# Side-chain chemistry of a minibinder against ribosomal RNA methyltransferase H

The site addressed here, on bacterial ribosomal RNA large subunit methyltransferase H, poses a problem of mixed chemistry. Leucines, prolines and tyrosines lie among glutamates and arginines, so a binder must cover nonpolar surface while leaving charged groups with partners or access to water. All structures and reported effects come from computational prediction, and none is measured.

Target sequence: MKIRLLSVGKDKGPTAELAKEYAKRIGRFAQLELLELKASDLAREGELLLGQVRGELWAVDPRGVELSSGELAQKLSRTAALTLCIGGDEGLSPRVREEARFSWSLSRLTLPHRLARAVVLEQLYRAFEILRGGPYHK

Starting binder sequence: GKKEERIERFKKAIERFEDFSPFDEILARRLSAFKKVVKKLESLENPSEEELEEIIEEGEDLYLLFEYILRKSNQ

The binder has 75 residues and meets the target mainly through its second and third helices. Each step applies several mutations together to the running best and is judged against it, so explanations of outcomes are inferences. Residues belong to the binder unless identified as the target's.

1. Leu64Tyr, Tyr68His, Ile69Tyr and Arg71Ser sharply reduce predicted binding. Tyr68, on helix 3, lies against five target residues and hydrogen bonds to the backbone of one, Leu106. The shorter histidine retains only target Leu111 and Val119, probably leaving this recess underfilled. Position 64 also loses target Leu115, and position 71 its bond to target Ser107. Although Tyr69 gains a hydrogen bond to target Glu122, the starting design remains the running best.

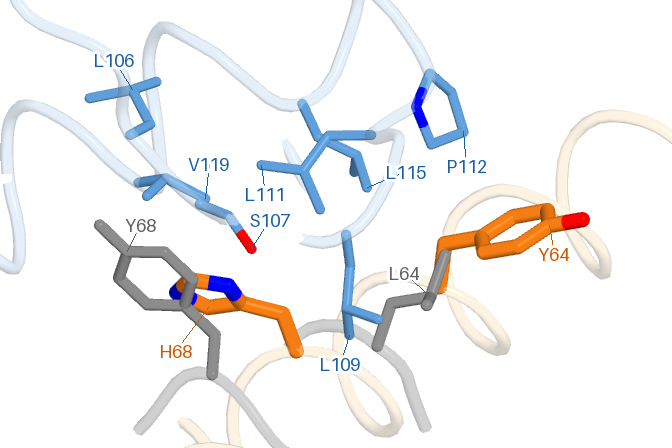
Tyr68His and Leu64Tyr near target Leu106, Leu111, Pro112, Leu115 and Val119, with old side chains gray, new ones orange and target residues blue. Each close-up shows one of several predicted models, with close polar atoms joined by dashes; the discussion ignores those that don't recur across predictions.

2. With Arg29Lys, Asp61Leu, Leu65Phe and Ile69Val, predicted binding is improved. On helix 3, Leu65 reaches only target Leu18, whereas phenylalanine also spans target Tyr22, Leu115 and Glu122. Position 61 gives up a salt bridge to target Arg114 but adds contact with target Thr15 and Pro112. Val69 settles against target Glu122, and Lys29 preserves the salt bridge to target Glu21. Wider nonpolar burial is a plausible cause, and all four mutations are carried forward.

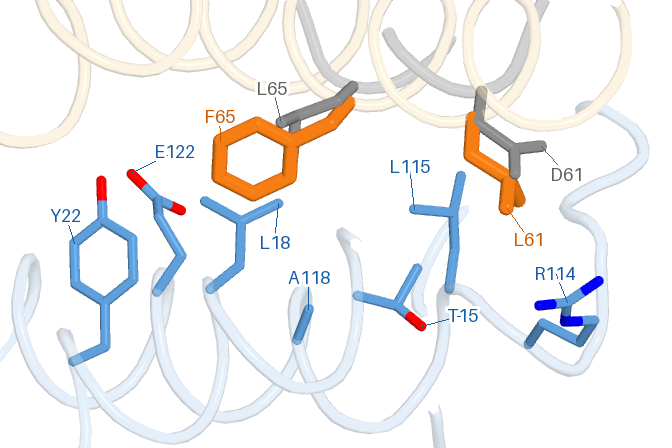
Asp61Leu and Leu65Phe beside target Thr15, Leu18, Tyr22, Arg114, Leu115 and Glu122.

3. Arg30Asn, Glu57Ala and Arg71His leave predicted binding essentially unchanged. Position 30, on helix 2, still touches target Leu18 but loses salt bridges to target Glu17 and Glu21. The salt bridge from Glu57 to target Arg114 and the hydrogen bond from Arg71 to target Ser107 also disappear. These links may contribute little because water competes for them, or new contacts from Phe65 to target Ala118 and Val119 may compensate. The mutations are not retained.

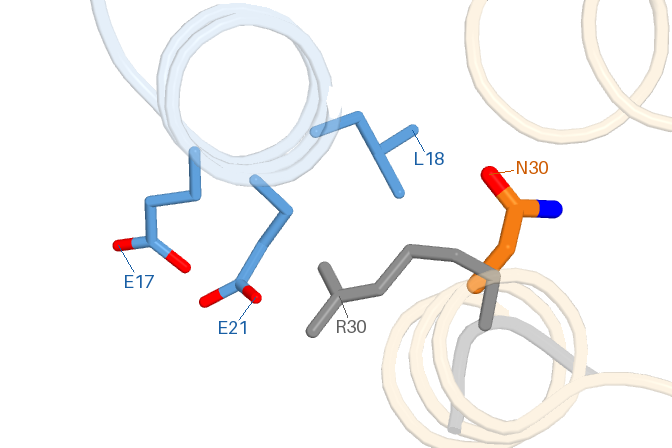
Arg30Asn with target Glu17, Leu18 and Glu21.

4. Predicted binding is reduced by Phe20Asn, Glu58Lys and Lys72Tyr. Near the end of helix 3, Tyr72 keeps the lysine's contacts with target Gln123 and Arg126 but not its hydrogen bond to the backbone of target Leu67. Ser73 loses its bond to target Arg126 as well. Lys58 still meets target Pro14, and position 20 has no stable target contact in either form, although removing a phenylalanine could disturb the binder's fold.

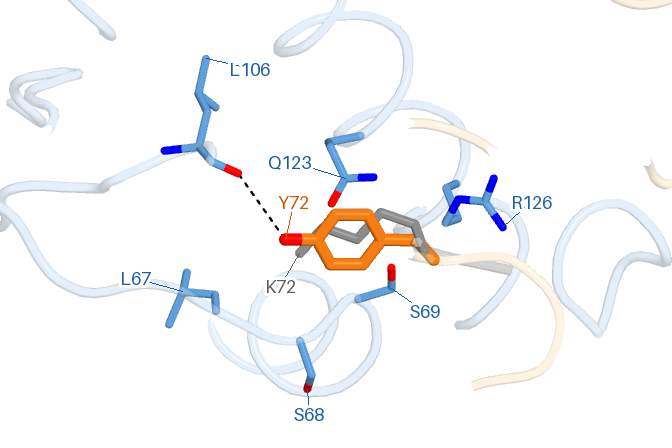
Lys72Tyr near target Leu67, Gln123 and Arg126.

5. Glu25Tyr, Tyr68Ile, Val69Lys and Arg71Asn cause a large reduction in predicted binding. The variant cannot be placed reliably on the target, so its contacts are unknown. Isoleucine lacks both the ring and the hydroxyl of Tyr68, and a lysine at position 69 would bring positive charge near target Arg126 as well as target Glu122. Either change could contribute.

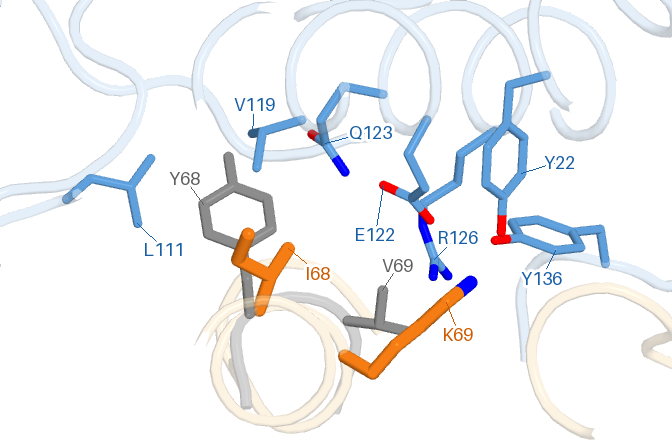
Tyr68Ile and Val69Lys, with the variant laid onto the earlier design's pose, near target Leu111, Val119, Glu122, Gln123 and Arg126.

6. The combination of Phe23Leu, Leu64Glu and Val69Ala reduces predicted binding. Position 23, on helix 1, loses target Tyr136. Glu64 still rests against target Pro112, but puts a carboxylate on a nonpolar surface, where shedding water is likely to be costly. Ala69 gives up contact with target Glu122, while its backbone accepts a hydrogen bond from target Arg126.

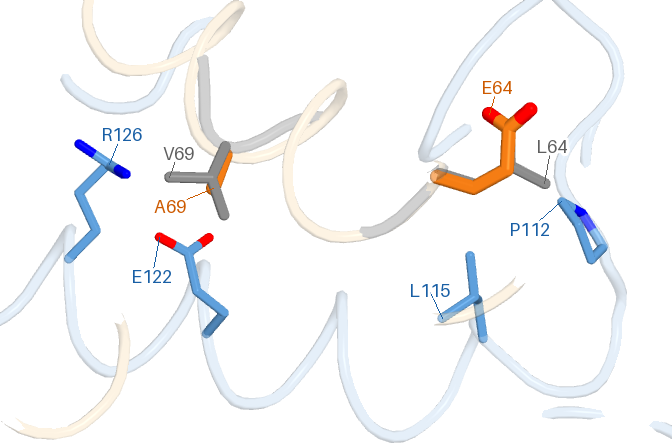
Leu64Glu and Val69Ala with target Pro112, Leu115, Glu122 and Arg126.

7. After Asp24Gln, Glu57Tyr, Leu62Trp and Arg71Phe, predicted binding is reduced. In the loop before helix 2, position 24 exchanges a salt bridge to target Arg25 for a hydrogen bond to the backbone of target Pro135. Tyr57 touches target Arg114 without pairing its charge, and Phe71 has no steady partner. Trp62 remains on target Pro14, but neighbouring Leu61 loses target Thr15 and Arg114, which suggests that the added bulk shifts the helix.

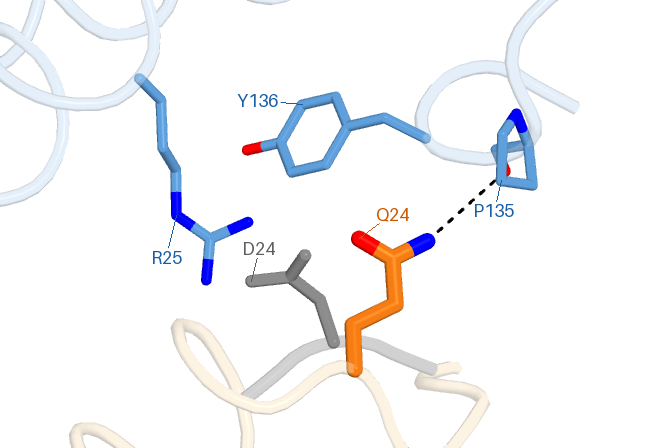
Asp24Gln beside target Arg25, Pro135 and Tyr136.

8. Asp24Glu, Leu62Ile and Lys72Glu reduce predicted binding greatly. Glu72 hydrogen bonds to target Ser69 but abandons target Leu67, Gln123 and Arg126. Unlike lysine, a carboxylate cannot donate a hydrogen bond to a backbone carbonyl. Glu24 loses the salt bridge to target Arg25 despite keeping its charge, Ile62 only grazes target Pro14, and Tyr68 no longer lies against target Leu106. The loss may therefore have several sources.

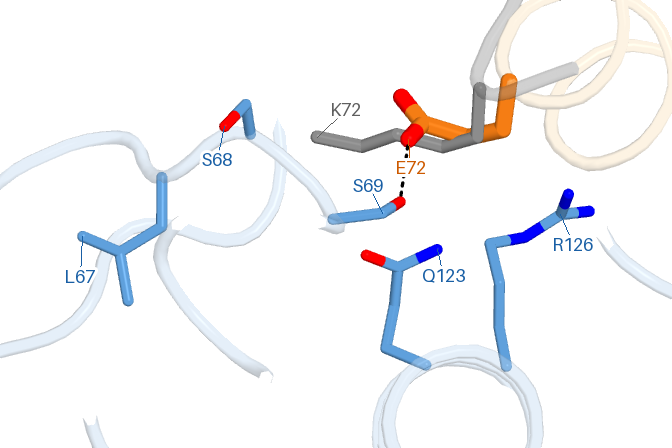
Lys72Glu among target Leu67, Ser69, Gln123 and Arg126.

9. For Ser21Glu, Ile26Tyr and Phe65Asn, the reduction in predicted binding is large. No dependable arrangement of the complex emerges. In the running best, Ser21 makes no lasting target contact, while Ile26 on helix 2 fits against target Glu21, Tyr22 and Arg25. A small polar amide at position 65 seems a poor substitute for a ring that covers target Leu18, Tyr22 and Leu115.

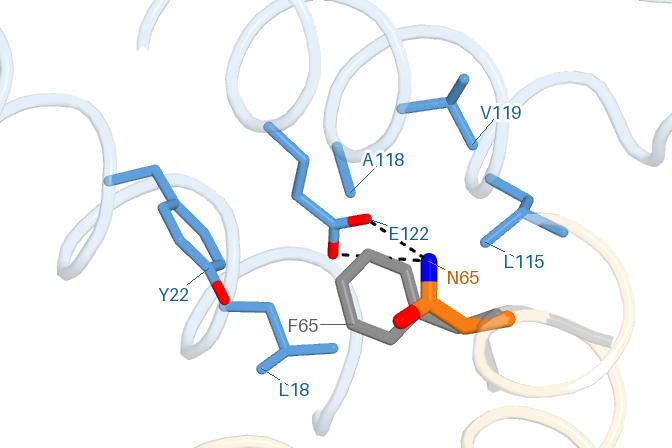
Phe65Asn with target Leu18, Tyr22, Leu115 and Glu122.

10. Leu64Pro, Arg71Met and Ser73Ala strongly reduce predicted binding. Pro64 touches target Pro112 and Leu115, but proline lacks the amide hydrogen that a helix needs. Distortion of helix 3 would be consistent with Glu58 and Leu62 both leaving target Pro14, which Leu61 now touches. The hydrogen bonds from positions 71 and 73 to target Ser107 and Arg126, respectively, are also lost.

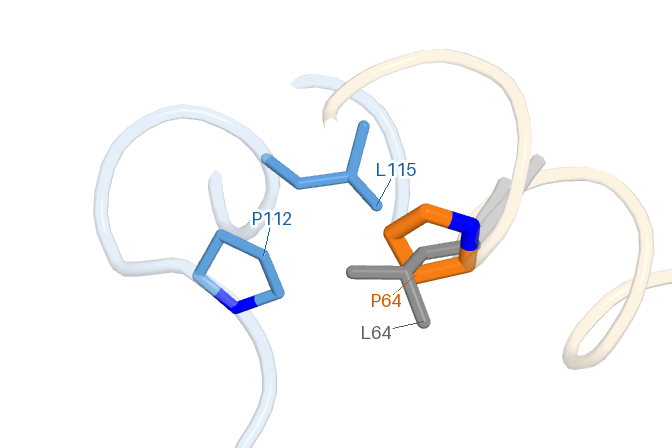
Leu64Pro against target Pro112 and Leu115.

11. Predicted binding is about the same with Phe23Ala, Ile26Trp, Glu58Lys and Gln75Glu. Trp26 keeps target Glu21 and trades target Tyr22 and Arg25 for target Leu18. Position 23 loses target Tyr136, and Arg30 its salt bridge to target Glu21, while terminal Glu75 gains hydrogen bonds to target Ser69. Gains and losses may cancel. Since Lys58 is tolerated here, the other mutations in step 4 become likelier causes of that decline. The running best stands.

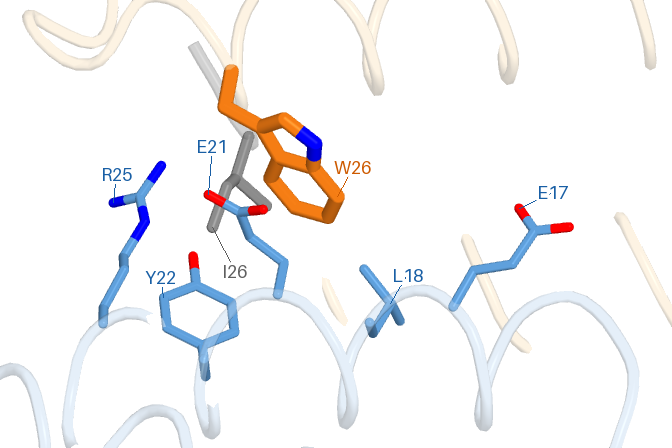
Ile26Trp near target Leu18, Glu21, Tyr22 and Arg25.

12. Lys29Gln, Leu61Phe, Arg71Gln and Ser73Asn lead to reduced predicted binding. Neutral Gln29 forfeits the salt bridge to target Glu21, and Gln71 the bond to target Ser107, though Asn73 still bonds to target Arg126. Phe61 meets the same three target residues as leucine, while Leu62 loses target Pro14 and Val69 loses target Glu122. The larger ring may displace its neighbours without finding new surface.

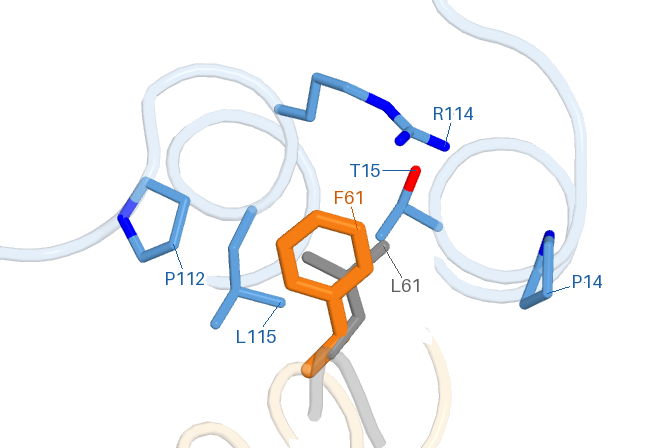
Leu61Phe with target Thr15, Pro112 and Arg114.

13. Ile26Met, Phe65Lys and Tyr68Trp reduce predicted binding severely. The position of the binder becomes too uncertain for contacts to be assigned. Lysine would introduce a charge into the largely nonpolar patch beneath Phe65, and tryptophan would replace the hydroxyl-bearing ring of Tyr68 with a bulkier one. These effects cannot be separated from each other or from the change at position 26.

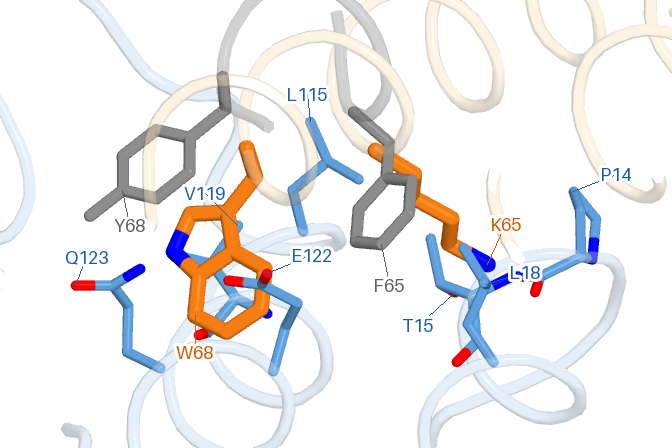
Tyr68Trp and Phe65Lys, with the variant laid onto the earlier design's pose, near target Leu18, Leu115, Val119, Glu122 and Gln123.

14. Glu25Pro, Arg30Ala and Ala33Met improve predicted binding. On helix 2, Ala33 has no steady contact, whereas methionine reaches target Pro14, Glu17 and Leu18, plausibly extending the buried surface. Ala30 keeps target Leu18 and sheds the salt bridges whose loss is also tolerated in step 3. Pro25 only brushes target Arg25 and lies at the start of the helix, where proline is easily accommodated. Elsewhere, Glu54 gains a salt bridge to target Arg114. All three mutations enter the running best.

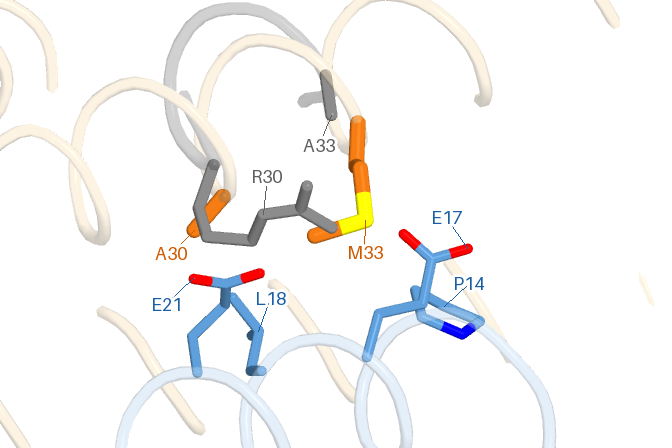
Arg30Ala and Ala33Met beside target Pro14, Glu17, Leu18 and Glu21.

15. Under Phe23Val, Leu62Gly, Lys72Tyr and Ser73Ala, predicted binding is much reduced. Position 23 has only marginal contact in either form. Glycine removes the side chain that covers target Pro14 and may loosen helix 3. Tyr72 again lacks the bond to the backbone of target Leu67, and Ala73 has no hydroxyl for target Arg126, so the helix appears weakened at two separate points of attachment.

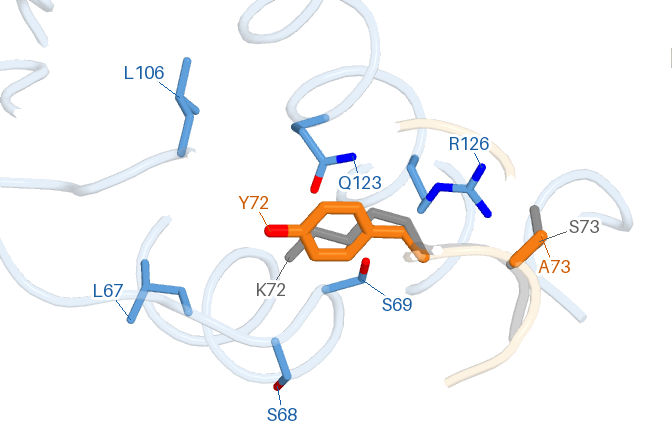
Lys72Tyr and Ser73Ala near target Leu67, Gln123 and Arg126.

16. Glu57Asp, Phe65Asn, Ser73Trp and Gln75Asn markedly reduce predicted binding. Asn65 keeps target Leu18 and Leu115 but loses target Tyr22, Ala118 and Glu122, supporting the reading of step 9. The shorter Asp57 no longer reaches target Arg114, and Trp73 exchanges the bond to target Arg126 for contact with target Lys138. Position 75 remains peripheral.

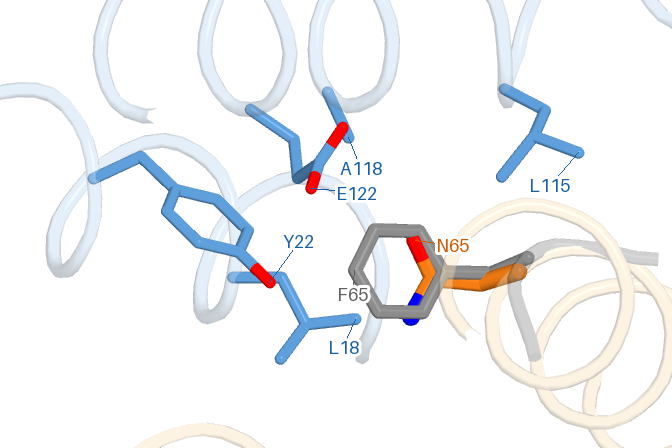
Phe65Asn among target Leu18, Tyr22, Leu115, Ala118 and Glu122.

The best design overall comes from step 14 and has improved predicted binding over the start, with a confidently modelled interface. It carries Glu25Pro, Arg29Lys, Arg30Ala, Ala33Met, Asp61Leu, Leu65Phe and Ile69Val.

Final binder sequence: GKKEERIERFKKAIERFEDFSPFDPILAKALSMFKKVVKKLESLENPSEEELEEIIEEGELLYLFFEYVLRKSNQ

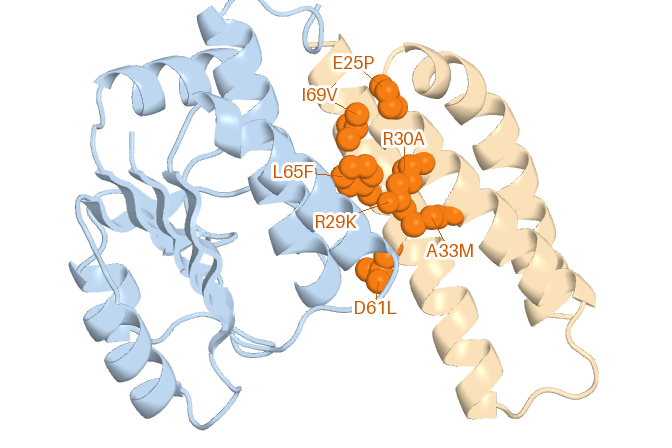
The whole final complex, with the target pale blue, the binder pale orange and side chains that differ from the start as orange spheres.

Although no mutation is tested alone, the predictions favor a nonpolar face on helix 3 built around two aromatic residues. Phe65 covers target Leu18, Tyr22 and Leu115, while Tyr68 lies against target Leu111 and Val119 and bonds to the backbone of target Leu106. Every variant replacing either shows a large predicted loss. Around them, the favored side chains are leucines at 61, 62 and 64, valine at 69 and, on helix 2, methionine at 33 reaching target Pro14 and Leu18.

At the margins, the predictions favor Lys72 for the backbone of target Leu67, Ser73 for target Arg126, Asp24 for target Arg25 and a positive charge at 29 for target Glu21. The polar links from positions 30, 57 and 71 appear dispensable. The changes to avoid are polar or charged residues at 64 and 65, proline or glycine within helix 3, extra bulk at 61 and 62, and replacement of Tyr68 or Lys72.